The target is Fido, a protein-threonine AMPylation protein from Bacteroidota.

Target sequence: MHAELLLIHPFREGNGRTARILANLMSRKAGYGSLKFEKIRNNEFEDYILAVQATANNEYNLMEKFITFIFPD

Starting binder sequence: DRRLERLKRLFRAAVETGDPEREREFVDPLKEFLRSPSPREFKIILLLIFGVYAEYRGKNPGLASILERILDELEQ

A model of the two together, with the target as the first chain:
Amino acid sequence: MHAELLLIHPFREGNGRTARILANLMSRKAGYGSLKFEKIRNNEFEDYILAVQATANNEYNLMEKFITFIFPD
Amino acid sequence: DRRLERLKRLFRAAVETGDPEREREFVDPLKEFLRSPSPREFKIILLLIFGVYAEYRGKNPGLASILERILDELEQ
């Protein structure tokens, strides 16, 4: 289960991987470093899923926290 | 605010349609926005991008291709 969750991580599958690459290109063009996607582990993956669900209900606080967690220093 | 809301609408339109014209309509103002955003502005645009991506990731089988085209245009 643990390894399978990492393999199906929303930023490692097909369009999820492309979304990660796009976000990193945007960050580079904006003058920031790369986003810290390597910090996303099992617990943070669950936090992302909750943030996505909250976004579907127009609640953006969890997604903002997720983005801040991976934001480059 | 209005700039960021416009970018959200344009991104949503691109991912809903897969239309190259809608994709260019998003990428052109995105390039302008990315020239010098504050950290707060950049976090807000990421929030909007991730929110729309999350909304459509299971609903649009062509989403990866759309994102790849946007990526390619952004690199130009």
């Amino acid at each position: 289960m643990h390894a399978e969750l990492l393999l199906i991580h929303p930023f490692r599958e097909g369009n999820g991987r492309t979304a990660r690459i796009l976000a990193n290109l945007m960050s580079r063009k904006a003058g920031y470093g790369s986003l810290k996607f390597e910090k996303i582990r099992n617990n943070e993956f669950e936090d992302y899923i909750l943030a996505v669900q909250a976004t579907a209900n127009n609640e953006y606080n969890l997604m903002e926290k997720f983005i801040t967690f991976i934001f480059p220093d | 605010d209005r700039r960021l809301e416009r970018l959200k609408r344009l991104f949503r339109a691109a991912v809903e349609t897969g239309d190259p014209e809608r994709e260019r309509e998003f990428v052109d103002p995105l390039k302008e926005f990315l020239r010098s955003p504050s950290p707060r502005e950049f976090k807000i645009i990421l929030l909007l991008i991730f929110g729309v991506y999350a909304e459509y990731r299971g609903k649009n089988p062509g989403l990866a291709s759309i994102l790849e085209r946007i990526l390619d245009e952004l690199e130009q």

All structures and effects on binding described here are computed predictions, not laboratory measurements.

The first design puts valine in place of the binder's Ser38, and predicted binding is far weaker. This loop serine hydrogen-bonds through its backbone to the target's Tyr32, whereas the variant cannot be placed reliably on the target. Valine has the same backbone groups, so its branched side chain may instead disfavor the loop shape that presents them. The starting binder remains the incumbent.

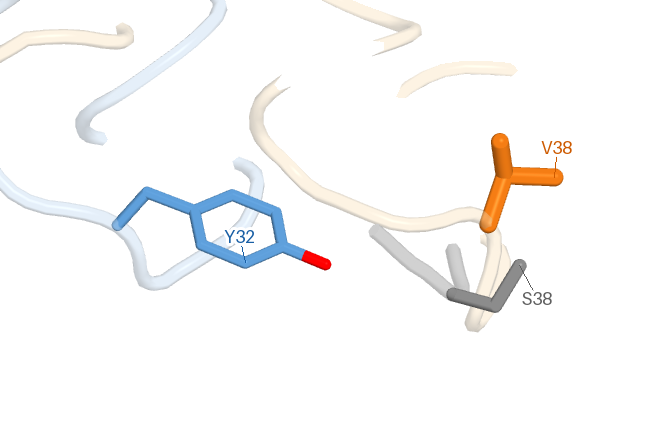
Valine in place of Ser38, overlaid on the incumbent's pose near target Tyr32, with the old side chain gray, the new one orange and target residues blue. The close-ups each come from a single predicted structure, whose polar contacts are dashed; the description keeps to bonds found in a majority of the models.

With methionine in place of Leu67 in the binder's fourth helix, predicted affinity is essentially unchanged. Both side chains rest against the target's Thr18 and Ala19, suggesting that either hydrophobic shape suits this patch. The edit is not kept.

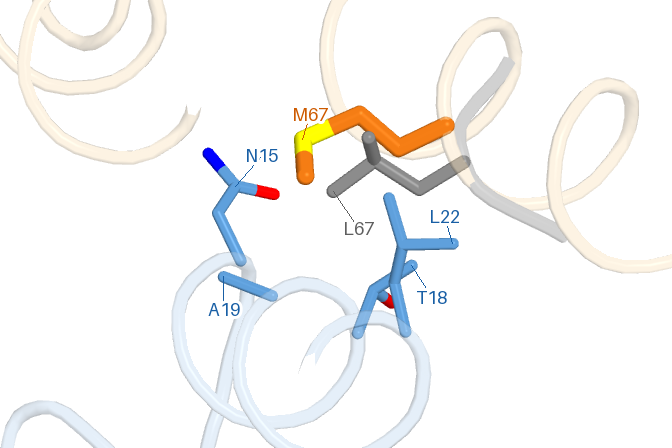
Methionine in place of Leu67, beside target Asn15, Thr18, Ala19 and Leu22.

Aspartate in place of Ile49 and histidine in place of Arg57, both in the binder's third helix, are together predicted to weaken binding. Ile49 only grazes target Met26, while the aspartate hydrogen-bonds to target Tyr48 and the backbone of Leu7 and Ile8, with the binder in a different pose. The histidine lacks the arginine's packing against target Pro10. The new polar bonds apparently do not repay the rearrangement, and the incumbent stands.

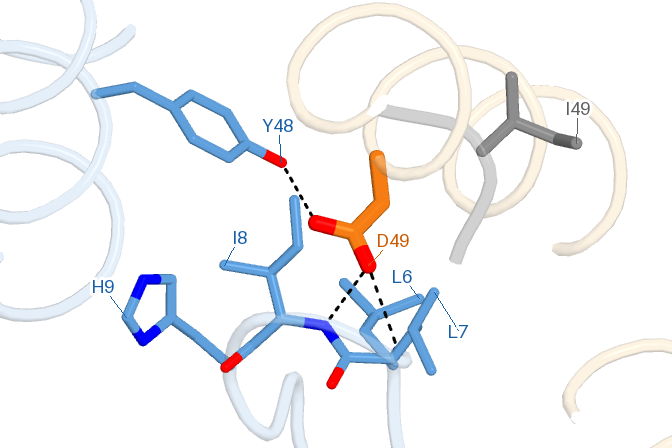
Aspartate in place of Ile49, with the old binder overlaid on the new pose, near target Leu7, Ile8 and Tyr48.

Methionine in place of the binder's Phe50, with serine in place of Ala64, leaves predicted binding about the same. The ring reaches from the third helix to target Phe11, Ala23, Phe37, Met63 and Ile67, of which methionine keeps only Phe11. The serine loosens contact with target Asn15. The contacts do not explain why these losses cost so little, and neither edit is retained.

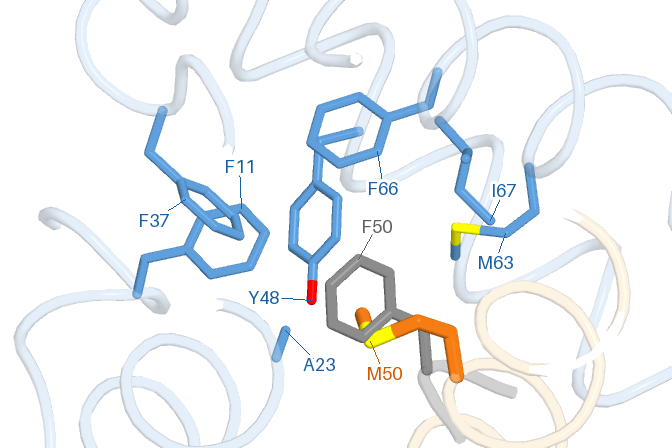
Methionine in place of Phe50, among target Phe11, Ala23, Phe37, Met63 and Ile67.

The next design has tyrosine in place of the binder's Lys8 and glutamate in place of Leu46, and the modelled interface deteriorates. Leu46, in the third helix, lies against target Leu35 and Ile67. In a shifted pose, the glutamate leaves Ile67 and hydrogen-bonds to target Ser27 and the Leu35 backbone, while the tyrosine reaches from the first helix to target Ala56. Burying a charge is a plausible cost, though neither edit is isolated. Both are dropped.

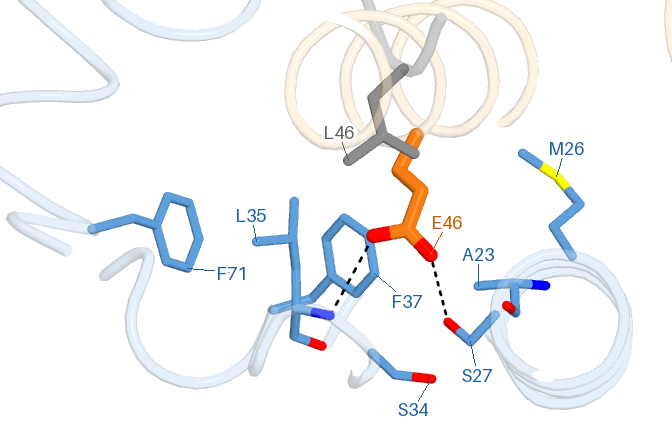
Glutamate in place of Leu46, near target Met26, Ser27, Leu35 and Phe37.

Glutamine in place of the binder's Leu74 is predicted to weaken binding greatly. Near the end of the fourth helix, the leucine packs against target Leu25 and Lys29, and its backbone hydrogen-bonds to that lysine. The variant has no dependable bound arrangement, perhaps because a polar amide replaces this hydrophobic contact poorly. Leucine stays.

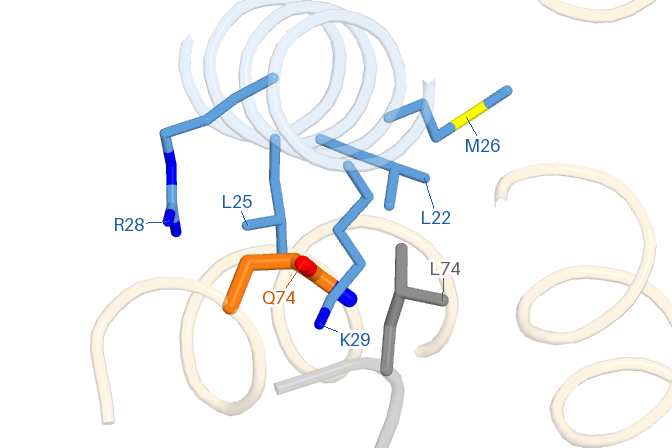
Glutamine in place of Leu74, overlaid on the incumbent's pose near target Leu25 and Lys29.

With leucine in place of the binder's Pro37 and phenylalanine in place of Ile45, predicted affinity is much lower. The loop proline touches target Ala30 and makes a backbone hydrogen bond to Tyr32, while Ile45 in the third helix meets target Met26. The variant's placement is too uncertain to interpret. A looser loop or a crowding ring could be responsible, and both edits are discarded.

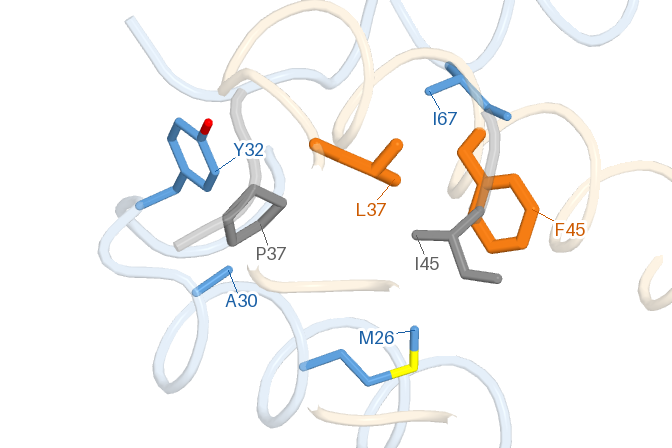
Leucine in place of Pro37 and phenylalanine in place of Ile45, overlaid on the incumbent's pose near target Met26, Ala30 and Tyr32.

Glutamate in place of the binder's Leu46, now with threonine in place of Glu68, gives weaker predicted binding. The new glutamate sits against target Ala23 and Ile67, nonpolar neighbors that offer a charge little compensation for leaving water. The threonine largely gives up contact with target Thr18. Both designs with glutamate at position 46 suffer, which implicates it without proving the case. The incumbent is unchanged.

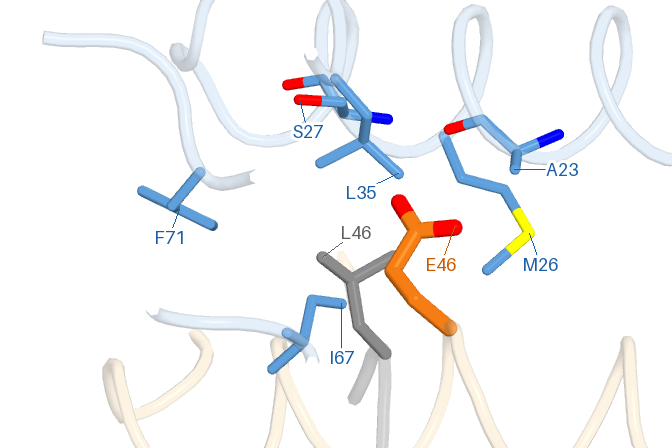
Glutamate in place of Leu46, beside target Ala23, Leu35 and Ile67.

Isoleucine in place of the binder's Arg57 makes no appreciable difference to predicted affinity. Packing against target Pro10 gives way to a glancing contact with Leu6, so the arginine seems dispensable. The edit is not adopted.

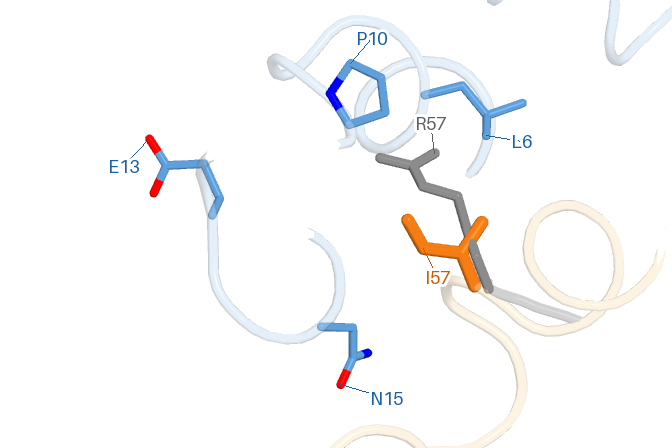
Isoleucine in place of Arg57, near target Leu6, Pro10, Glu13 and Asn15.

With glutamate in place of Leu63 in the binder's fourth helix, predicted binding holds steady. The leucine touches target Asn15, whereas the glutamate finds no lasting partner. Its charge can probably stay in water at this edge of the interface. The incumbent stands.

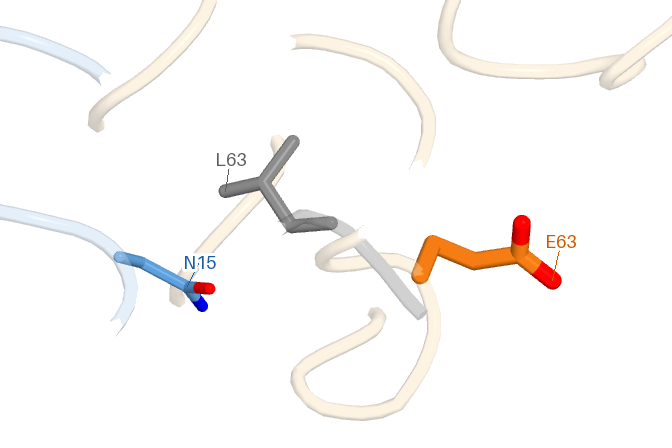
Glutamate in place of Leu63, beside target Asn15.

Aspartate in place of the binder's Pro37, paired with leucine in place of Glu75, lowers predicted affinity. The aspartate loses the proline's contact with target Ala30 and its backbone bond to Tyr32, while the leucine meets target Leu25 as the glutamate does. The loop edit is the likelier cause, but neither is kept.

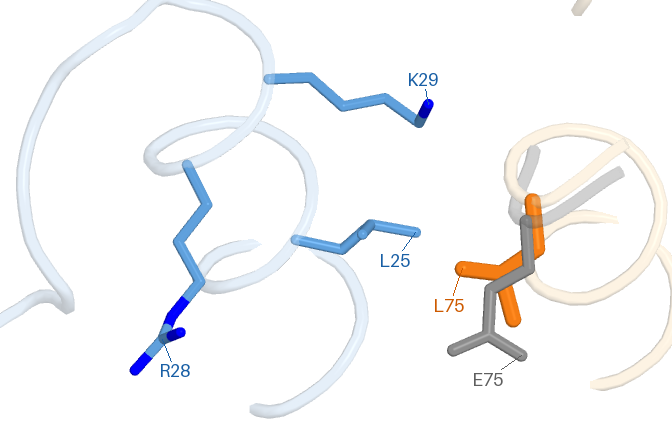
Leucine in place of Glu75, near target Leu25, Arg28 and Lys29.

Leucine in place of the binder's Phe50 and phenylalanine in place of Leu71 leave the modelled interface about as good as before. The new leucine only brushes target Tyr48 and Ile67, again suggesting that position 50 can do without a ring. The new phenylalanine preserves the fourth helix's contacts with target Ile21, Leu22 and Leu25. Neither edit advances.

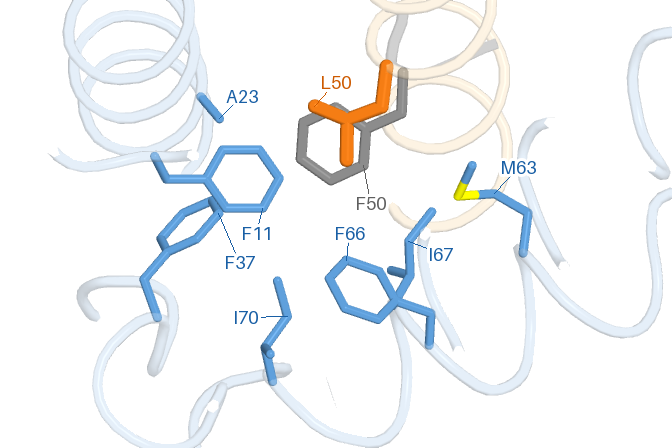
Leucine in place of Phe50, among target Phe11, Phe37, Met63 and Ile67.

With tyrosine in place of the binder's Ile49 and valine in place of Arg57, predicted binding is stronger. Where isoleucine hardly reaches target Met26, tyrosine lies across Ala19, Leu22, Ala23 and Met26 of the target helix and hydrogen-bonds to the Ala19 backbone. The valine gives up target Pro10 and just skims Asn15. Since a similar edit at position 57 is neutral alone, the gain probably comes from tyrosine filling unused space. This design becomes the incumbent, carrying both edits forward.

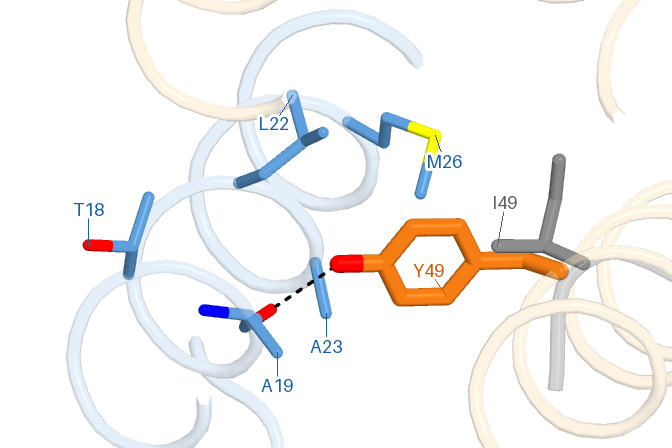
Tyrosine in place of Ile49, beside target Ala19, Leu22, Ala23 and Met26.

Alanine in place of Leu47 in the binder's third helix is predicted to strengthen binding greatly. The incumbent's leucine contacts target Tyr60, Met63 and Ile67, whereas alanine meets Met63 and Glu64. Binder Leu48 now reaches target Tyr60, and binder Phe50 trades target Phe11 and Ile70 for Ala23. Removing bulk may let the helix settle more comfortably. The edit joins the incumbent.

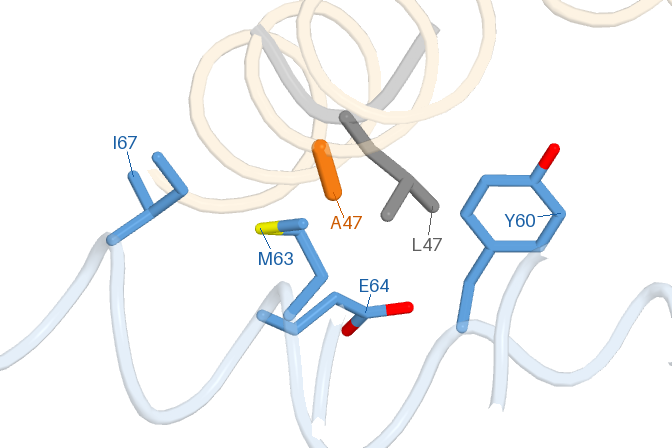
Alanine in place of Leu47, near target Tyr60, Met63, Glu64 and Ile67.

With leucine in place of the binder's Gly51, one helical turn further on, the modelled interface deteriorates. Glycine makes only faint contact with target Thr55, Tyr60 and Met63, while leucine presses against Thr55 and Ala56. Binder Lys8 loses a hydrogen bond to target Tyr60, and binder Ala47 parts from target Glu64, as though the added bulk props the helix away. Glycine stays.

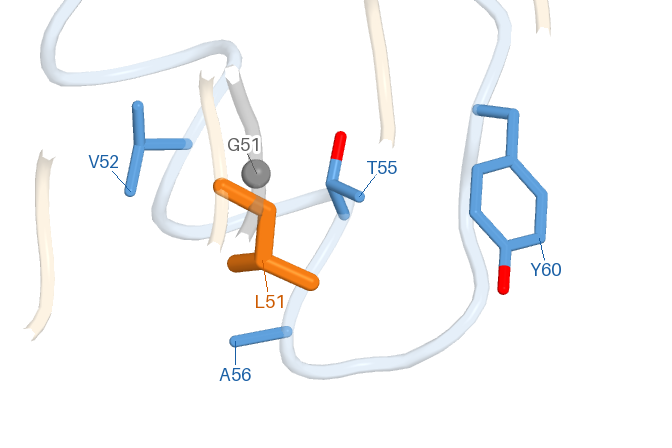
Leucine in place of Gly51, beside target Val52, Thr55, Ala56 and Tyr60.

Arginine in place of the binder's Leu48, with leucine in place of Glu75, leaves predicted affinity roughly level. The arginine keeps the contact with target Tyr60 and adds a salt bridge to Glu64, while position 75 still meets target Leu25. The cost of partly dehydrating the charges may offset their attraction. Neither edit is kept.

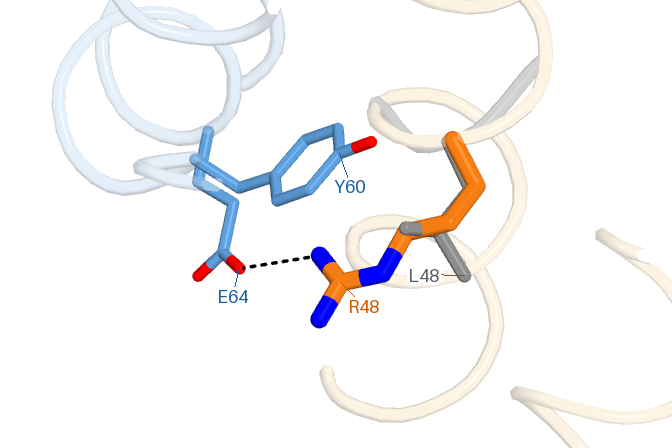
Arginine in place of Leu48, near target Tyr60 and Glu64.

The best design overall has alanine in place of Leu47, tyrosine in place of Ile49 and valine in place of Arg57. Its interface is modelled with confidence, and its predicted binding is far stronger than the starting binder's.

Final binder sequence: DRRLERLKRLFRAAVETGDPEREREFVDPLKEFLRSPSPREFKIILALYFGVYAEYVGKNPGLASILERILDELEQ

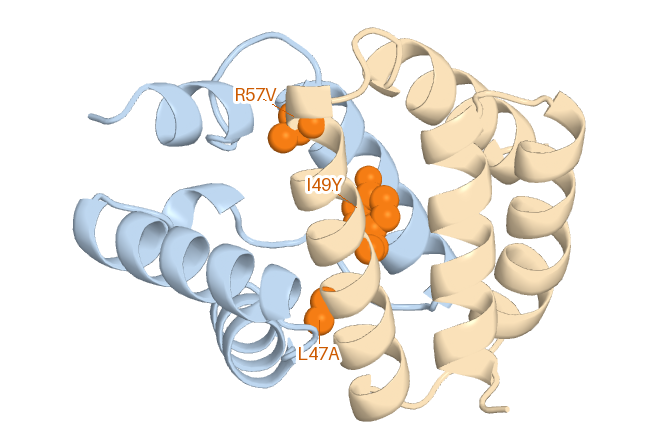
The whole final complex, with the target pale blue, the binder pale orange and the side chains that differ from the start as orange spheres.

The predictions favor a binder whose third and fourth helices present a mostly hydrophobic face. Binder Phe42, Leu46 and Phe50 cover the target surface around Met26, Leu35 and Ile67, while binder Leu67, Ile70, Leu71 and Leu74 follow the target helix from Thr18 to Lys29. Tyrosines at binder positions 49 and 53 combine packing with hydrogen bonds to the target backbone. Opposite the target's Tyr60 and Met63, small side chains are preferred: alanine at binder position 47 and glycine at 51.

The predictions also favor leaving the binder's Pro37 and Ser38 intact beside target Tyr32. They argue against glutamine at binder position 74, bulk at 47 or 51 and, on the evidence of paired edits, acidic residues at 46 or 49. Binder positions 48, 50, 57, 63, 67 and 71 tolerate some variation, and fit appears to matter more to predicted binding than simply adding contacts.